Client: My target is the acetolactate synthase small subunit from Eubacteriales: KELKPEKSVYRELIMVKVCATAEQRQGVISVADIFRAKIIDIAPESLMIELTGNQQKIDAFIGLLEGYEILELARTGIAGLGRGTEPVVRLD
My starting antibody Fv is: VH: QVQLVQSGAELKKPGSSVKVSCKASGYTFTSYLMNWVKQAPGQGLEWIGRISIYNGKIHYNQDFKDKATLTVDKSTNTAYMELSSLRSEDTAVYYCARLLPGLSVDWGQGTLVTVSS VL: DIQMTQSPSTLSASVGDRVTITCKASENIFYVLSWYQQKPGKAPKLLIYGDDKLQTGVPSRFSGSGSGTDFTLTISSLQPDDFATYYCGQLIYKPGTFGQGTKVEVK

Here is the predicted structure of the unmutated complex.
């Protein structure tokens, strides 16, 4: 089923690992907190963060992290569903 | 206590260029995004672009892509904006604005660039 | 581009008045709206960031509210120092954008 953008909800999950010293760590935590992201791993010089949202939210989050060294970024790709009660037309 | 200090006012002729500096003094973060903003006389605020002090990645407003060049010197914690091919409509106060982690923003005092023949 | 529309463009008020300025974004901007105060000949000064968070050192009579596309700056009791021009803006989405400004002047 092709989804019409204005009639659908889209979500993507990303995981990002950021290089952060102890002094930089609070800044990364602040960005994550603002975006309601989860810190899923903490290491001496890195943090790993999980965020779900639409592309606009994710792009803003990544944009704020441009002030840090991004070590790895993994994305699931976009999942979407149509709004309201209209079901998927039978496809098999 | 962190302040952004910009270079002084400039009077320039059409066709020349100018380079404005913005130095962070006091305690220094190494992970912020430096924005540049134009305010023409009696006008509002217009975003020129931003540059990461960490890795130099730049985003420009399309209206300024051929006018402004942003650079950073990480070792001196100084950002620069160069304006080329100056014309009278480039007369404005130019601000640096540092976007910190957590979305707080610090502004420099502004640099007046006047372009007149 | 995310366009920011402020209302009103000019506002006349007296000391002690409750002042409300609105800002409408053309798209949902998720958590990144800021409010600035600017006096003639001075740089903008951050008042509110993250939609509703008060910057350190800003008097508590200033508050931000709203989310998504509709935002409000409120001055609960206007003081002589508050006559200025106010801007909403965001610096995360490309291009960064600002509202056209709201001048608050003495009645």
């Amino acid at each position: 089923k092709e989804l019409k953008p204005e009639k659908s909800v889209y979500r993507e999950l990303i995981m990002v690992k950021v290089c952060a010293t102890a002094e930089q760590r609070q800044g990364v935590i602040s960005v994550a907190d603002i975006f309601r992201a989860k810190i899923i791993d903490i290491a001496p010089e890195s943090l790993m963060i999980e965020l779900t949202g639409n592309q606009q939210k994710i792009d803003a989050f990544i944009g704020l992290l441009e002030g840090y060294e991004i070590l790895e970024l993994a994305r699931t790709g976009i999942a979407g569903l149509g709004r309201g009660t209209e079901p998927v037309v039978r496809l098999d | 206590q962190v302040q952004l200090v910009q270079s002084g006012a400039e009077l320039k002729k059409p066709g020349s260029s100018v380079k404005v500096s913005c130095k962070a003094s006091g305690y220094t973060f190494t992970s912020y995004l430096m924005n540049w903003v134009k305010q023409a006389p009696g006008q509002g605020l217009e975003w020129i672009g931003r540059i990461s002090i960490y890795n130099g990645k730049i985003h420009y407003n399309q209206d300024f892509k051929d006018k402004a060049t942003l650079t950073v010197d990480k070792s001196t914690n100084t950002a620069y904006m160069e304006l080329s091919s100056l014309r009278s409509e480039d007369t404005a106060v130019y601000y640096c604005a540092r976007l910190l982690p957590g979305l707080s923003v610090d502004w420099g005092q502004g640099t007046l660039v006047t372009v007149s023949s | 581009d995310i366009q920011m529309t402020q209302s009103p463009s000019t506002l006349s008020a007296s000391v002690g008045d409750r002042v409300t300025i609105t800002c409408k974004a053309s798209e949902n901007i998720f958590y990144v709206l800021s409010w600035y105060q600017q006096k003639p000949g001075k740089a903008p000064k951050l008042l509110i960031y993250g939609d509703d968070k008060l910057q350190t050192g800003v008097p508590s009579r200033f508050s931000g509210s709203g989310s998504g596309t509709d935002f409000t700056l409120t001055i609960s009791s206007l003081q002589p120092d508050d006559f200025a021009t106010y801007y909403c803006g965001q610096l995360i989405y490309k291009p960064g954008t600002f509202g056209q400004g709201t001048k608050v002047e003495v009645k």
How does it sit?

Consultant: All structures and binding effects here are computed, presumably reasonable guesses rather than measurements. Numbering is sequential along each chain; H: marks heavy, L: light, and unprefixed residues are the target's. The Fv covers a mostly helical surface. The heavy chain makes polar contacts with Gln24, Glu66 and Glu69, while both CDR3 loops meet Leu64.

Client: The first round changes H:Tyr54 to Val and L:Ile29 to Thr. The tyrosine, in CDR-H2, touches Tyr68 and hydrogen-bonds to Glu69; the isoleucine has no steady contact. What is the expected effect?

Consultant: Essentially none. Valine touches both residues without the hydrogen bond, suggesting that bond is dispensable. The threonine makes no lasting contact.

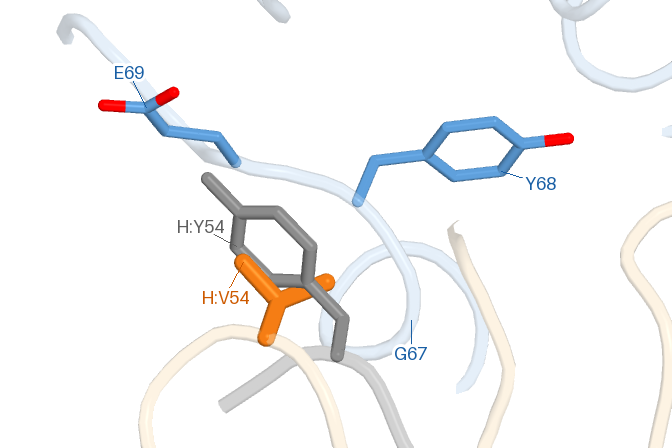
H:Tyr54 to Val near Tyr68 and Glu69, with the old side chain gray, the new orange and target residues blue. Only one of the repeated predictions is pictured each time, with dashes for its possible hydrogen bonds; some don't hold up in repeat predictions, and the text doesn't count them.

Client: If I introduce H:Tyr54 to Arg with L:Ile92 to Glu, whose CDR-L3 isoleucine contacts Ala60 and Leu64, does binding go down?

Consultant: No, predicted binding goes up, making this the best design so far. Arginine forms a salt bridge with Glu69, and the glutamate retains only Leu64. The pose shifts, and H:Thr28 gains a hydrogen bond to Glu23. Charge pairing plausibly helps, but neither mutation is isolated.

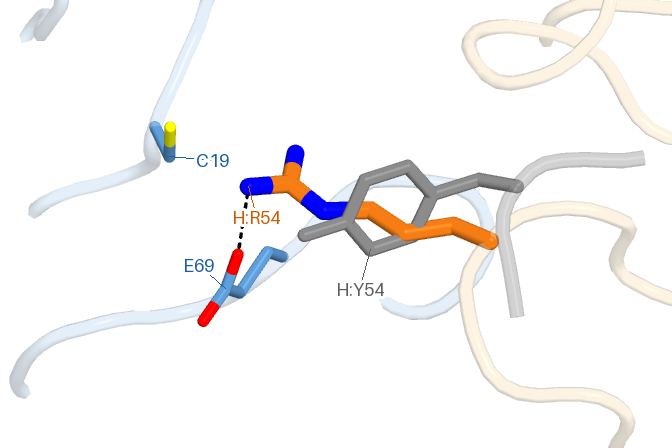
H:Tyr54 to Arg near Cys19 and Glu69, with the old binder overlaid on the new pose.

Client: H:Ser31 touches Gln24, and backbone hydrogen bonds link it to Gln24 and H:Gly102 to Ser30. Changing H:Ser31 to Thr and H:Gly102 to Ser would impair recognition. True?

Consultant: True, severely, in the prediction. No reliable binding arrangement emerges. Either added bulk could crowd a close backbone approach.

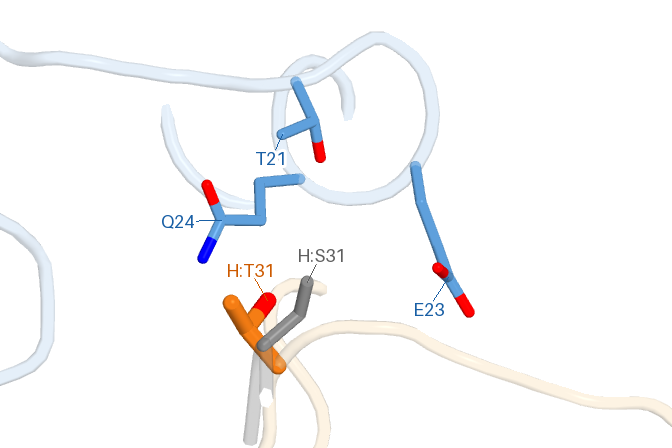
H:Ser31 to Thr near Thr21, Glu23 and Gln24, with the variant overlaid on the earlier pose.

Client: I'm considering H:Tyr27 to Glu with H:Pro101 to Val. The tyrosine grazes Glu23; the CDR-H3 proline contacts Gly67 and Tyr68, with a backbone hydrogen bond to the latter. Better or worse?

Consultant: Much worse, as modelled. Valine meets Val31 and Leu64 instead, the glutamate has no steady partner, and CDR-H1 loses hydrogen bonds to Glu23 and Gln24. Both loops may be disturbed.

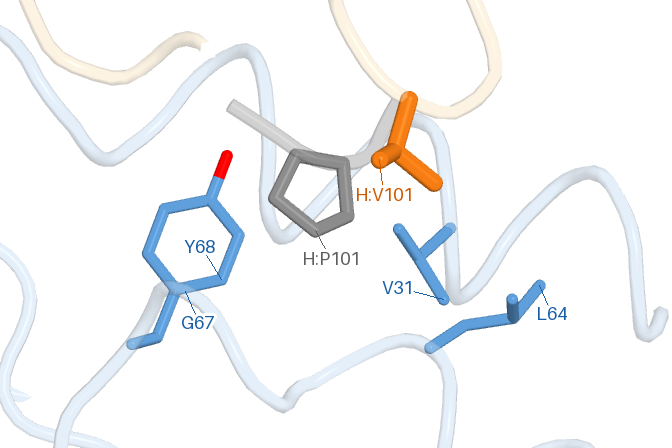
H:Pro101 to Val among Val31, Leu64, Gly67 and Tyr68.

Client: What should I expect from H:Val105 to Pro with L:Tyr93 to Phe? The valine is off the interface; the tyrosine rests against Ala60 and Leu64.

Consultant: Enhanced binding is expected, so both carry forward. Phenylalanine keeps those contacts, and proline adds none itself. Removing a hydroxyl may suit this nonpolar patch, or proline may stiffen CDR-H3.

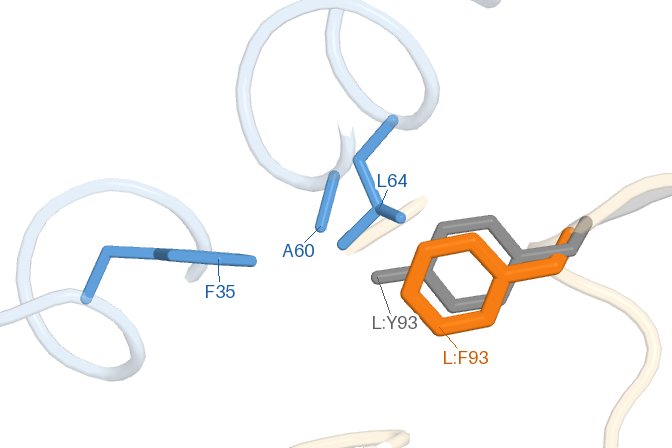
L:Tyr93 to Phe near Phe35, Ala60 and Leu64.

Client: H:Leu103 lies against Gln26 and Gly27. If I change H:Leu103 to Ser, does binding go down?

Consultant: Yes, predicted binding drops. Serine only brushes Gly27, and is probably too small to cover the helix surface that glycine leaves open.

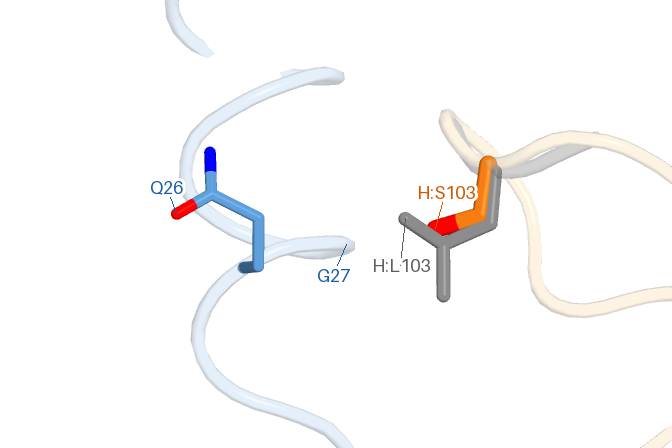
H:Leu103 to Ser beside Gln26 and Gly27.

Client: H:Tyr27 only grazes Glu23. Changing H:Tyr27 to Val alone would impair recognition. True?

Consultant: True, the prediction worsens. Valine makes no steady contact, while H:Thr28 and H:Ser31 lose backbone hydrogen bonds to Glu23 and Gln24. The ring probably supports the shape of CDR-H1.

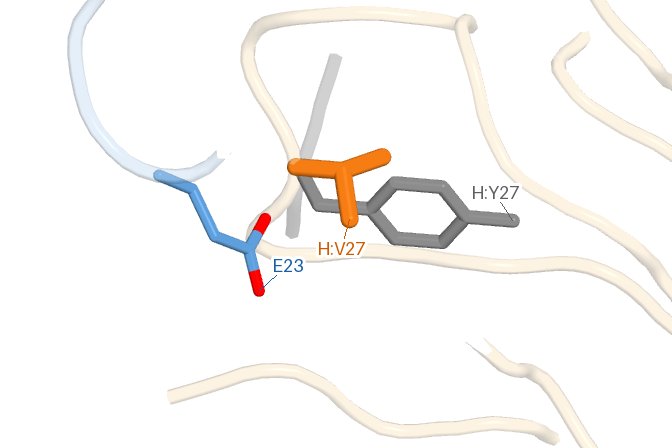
H:Tyr27 to Val near Glu23.

Client: Would H:Ile53 to Pro with H:Gly102 to Pro bind better or worse? The isoleucine has no steady contact; the glycine hydrogen-bonds to Ser30.

Consultant: Far worse, by prediction. The pose moves, H:Pro53 stays off the target, and H:Pro101 loses its packing against Tyr68. H:Pro102 merely skims Ser30; proline lacks a backbone NH, which might explain the missing bond.

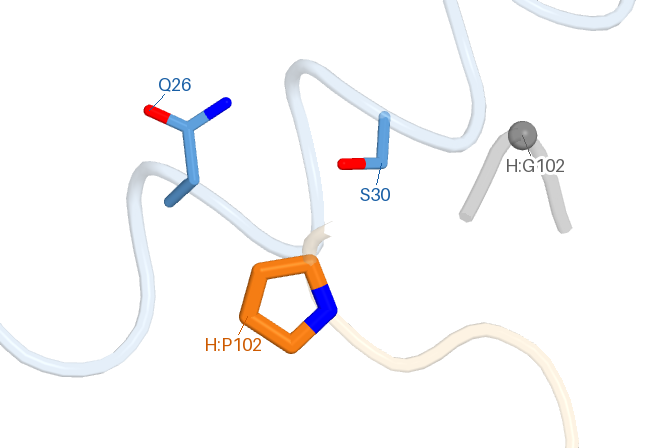
H:Gly102 to Pro near Gln26 and Ser30, with the old binder overlaid on the new pose.

Client: What about H:Tyr27 to Asp with H:Arg54 to Tyr? H:Tyr27 skims Glu23, while the arginine touches Glu69 and hydrogen-bonds to the Tyr68 backbone.

Consultant: Expect sharply diminished binding. The restored tyrosine hydrogen-bonds to Glu69, but the aspartate finds no partner and the pose shifts. CDR-H1 again loses bonds to Glu23 and Gln24, implicating the missing ring, though losing arginine may contribute.

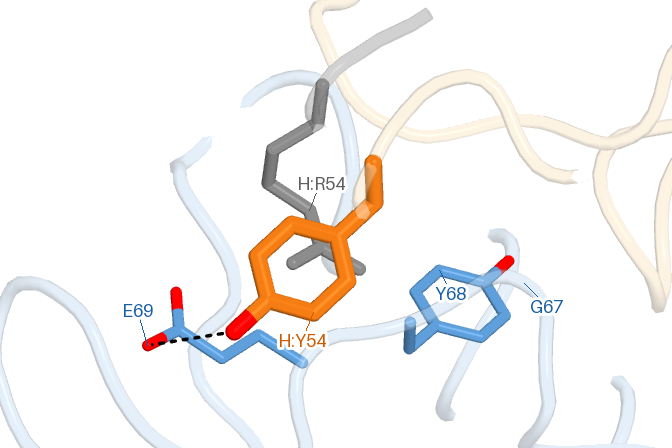
H:Arg54 to Tyr near Gly67, Tyr68 and Glu69.

Client: L:Phe30 contacts Phe35, Lys57 and Ala60; L:Phe93 contacts Ala60 and Leu64. With L:Phe30 to Tyr and L:Phe93 to Ile, does binding go down?

Consultant: No, it holds steady in the prediction, and neither is kept. Tyrosine adds a hydrogen bond to the Lys57 backbone, while isoleucine only grazes Leu64. A gain and a loss may cancel.

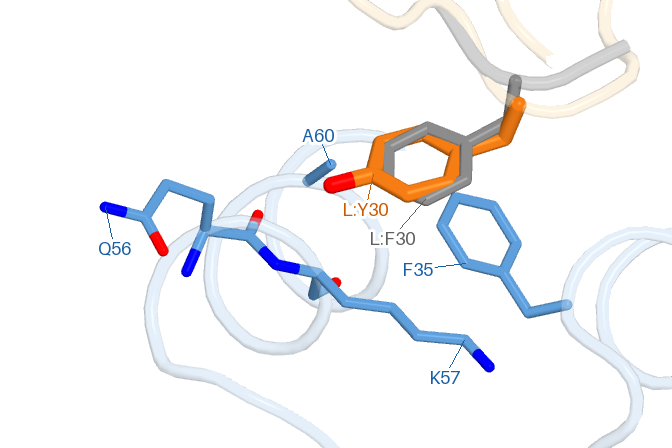
L:Phe30 to Tyr among Phe35, Gln56, Lys57 and Ala60.

Client: L:Tyr31, in CDR-L1, just brushes Ile34. Changing L:Tyr31 to Lys would impair recognition. True?

Consultant: Not true; predicted recognition improves, giving a new best design so far. Lysine also just brushes Ile34, while L:Asn28 and L:Phe30 gain contacts with Gln56. The loop may settle differently, but the cause is unclear.

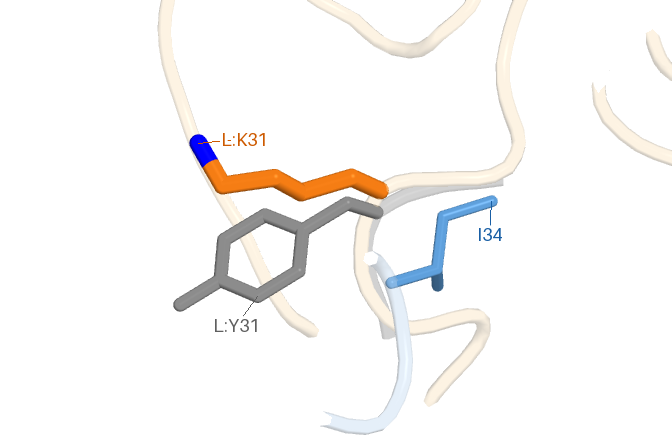
L:Tyr31 to Lys beside Ile34.

Client: Is H:Ile53 to Pro alone, at that noncontacting CDR-H2 position, better or worse?

Consultant: Neither, it is modelled as about the same, and is not kept. Proline makes no contact either. This points to H:Gly102 to Pro as the earlier pair's problem.

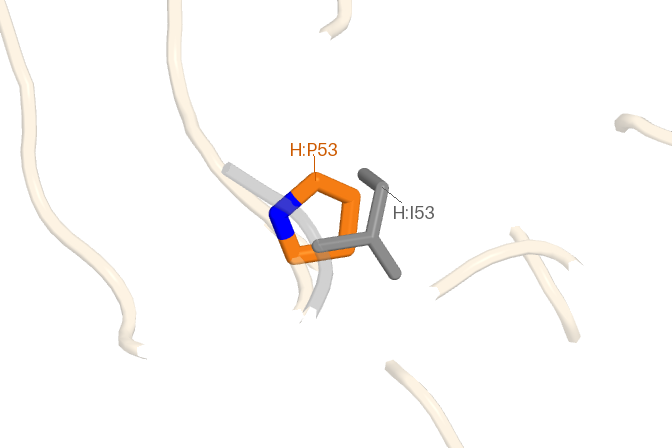
H:Ile53 to Pro, with no target residue close enough to draw.

Client: What is the expected effect of L:Asp52 to Asn, in CDR-L2, where aspartate has no steady target contact?

Consultant: No real change is expected, so it is set aside. Asparagine stays clear too, so this charge seems unimportant.

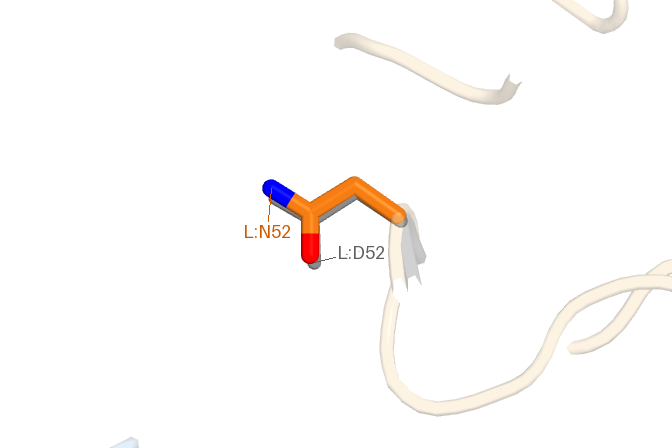
L:Asp52 to Asn, with no target residue within drawing range.

Client: H:Leu99, in CDR-H3, no longer has a steady contact. With H:Leu99 to His, does binding go down?

Consultant: No, predicted binding holds, and leucine stays. Histidine also misses the target. As in the previous two rounds, the light chain's Gln56 contacts vanish without evident cost, so they hardly explain the lysine's benefit.

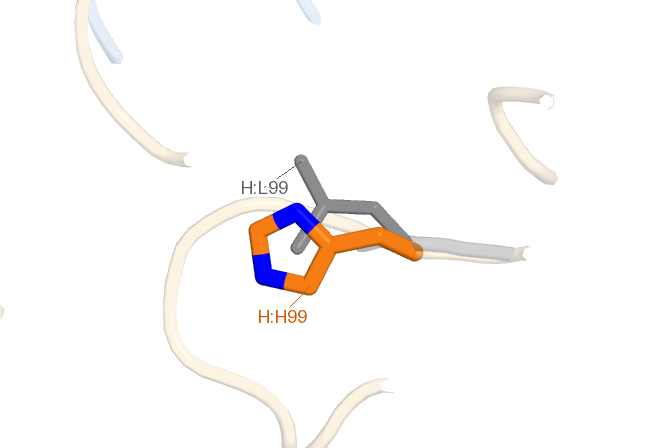
H:Leu99 to His, with no target residue near enough to show.

Client: H:Leu33 touches Gly67, and H:Leu103 covers Gln26 and Gly27. Changing H:Leu33 to Phe and H:Leu103 to Glu would impair recognition. True?

Consultant: True, with a large predicted loss. Phenylalanine still touches Gly67, but H:Pro101 no longer does, and glutamate keeps only Gly27. Crowding by the ring or a charge replacing nonpolar cover could each be responsible.

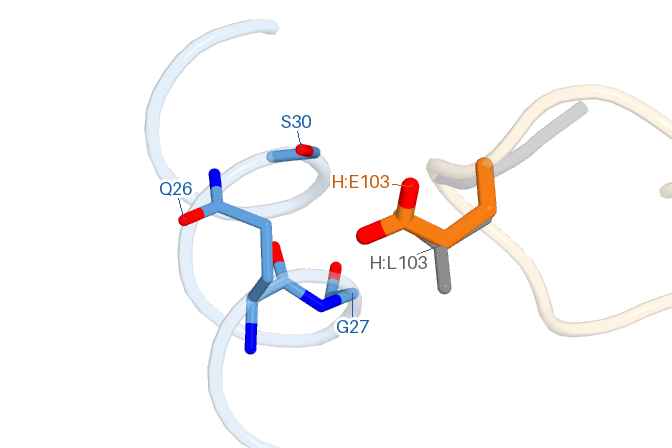
H:Leu103 to Glu near Gln26, Gly27 and Ser30.

Client: Should I order H:Arg54 to Lys with H:Leu103 to Ile? Arginine pairs with Glu69, and leucine covers Gln26 and Gly27. Better or worse?

Consultant: Neither; predicted binding is about the same, so the best design so far stands. Lysine preserves the salt bridge and isoleucine both contacts, suggesting that similar chemistry suffices.

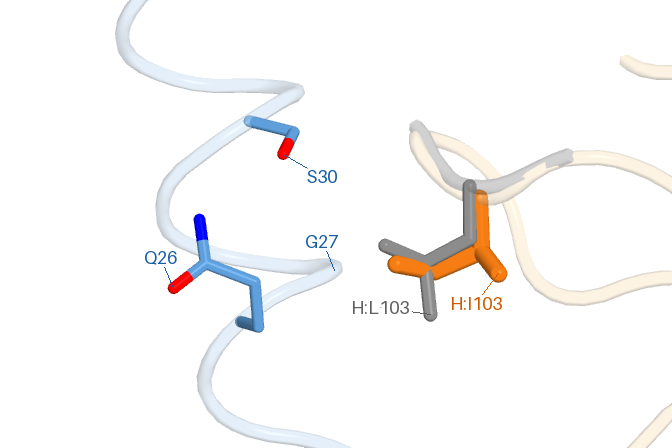
H:Leu103 to Ile near Gln26, Gly27 and Ser30.

Client: Which design is best overall?

Consultant: The one combining H:Tyr54 to Arg, H:Val105 to Pro, L:Tyr31 to Lys, L:Ile92 to Glu and L:Tyr93 to Phe. It is predicted to bind far better than the start, with a confidently modelled interface: VH: QVQLVQSGAELKKPGSSVKVSCKASGYTFTSYLMNWVKQAPGQGLEWIGRISIRNGKIHYNQDFKDKATLTVDKSTNTAYMELSSLRSEDTAVYYCARLLPGLSPDWGQGTLVTVSS VL: DIQMTQSPSTLSASVGDRVTITCKASENIFKVLSWYQQKPGKAPKLLIYGDDKLQTGVPSRFSGSGSGTDFTLTISSLQPDDFATYYCGQLEFKPGTFGQGTKVEVK

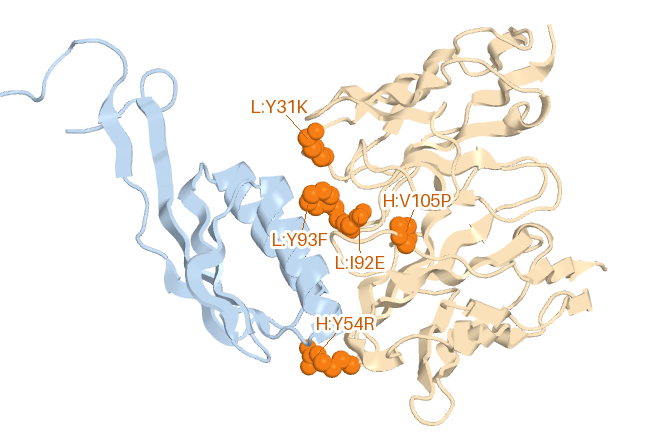
The final complex, target pale blue and binder pale orange, with changed side chains as orange spheres.

Client: So what does this target want?

Consultant: The predictions favor nonpolar packing supported by backbone hydrogen bonds. In CDR-H3, keep H:Pro101 against Gly67 and Tyr68, H:Gly102 beside Ser30, and leucine or isoleucine at H:103 over Gln26 and Gly27. Keep H:Tyr27, which apparently positions H:Thr28 and H:Ser31 against Glu23 and Gln24.

Arginine or lysine at H:54 suits Glu69, and L:Lys94 pairs with Glu66. Light-chain rings at L:30 and L:93 cover the patch formed by Phe35, Ala60 and Leu64, while L:31 fares better as lysine than tyrosine.

Avoid replacing the H:Tyr27 ring with small or acidic residues, adding a side chain at H:102, or making H:103 small or charged, remembering that several of these warnings rest on paired mutations.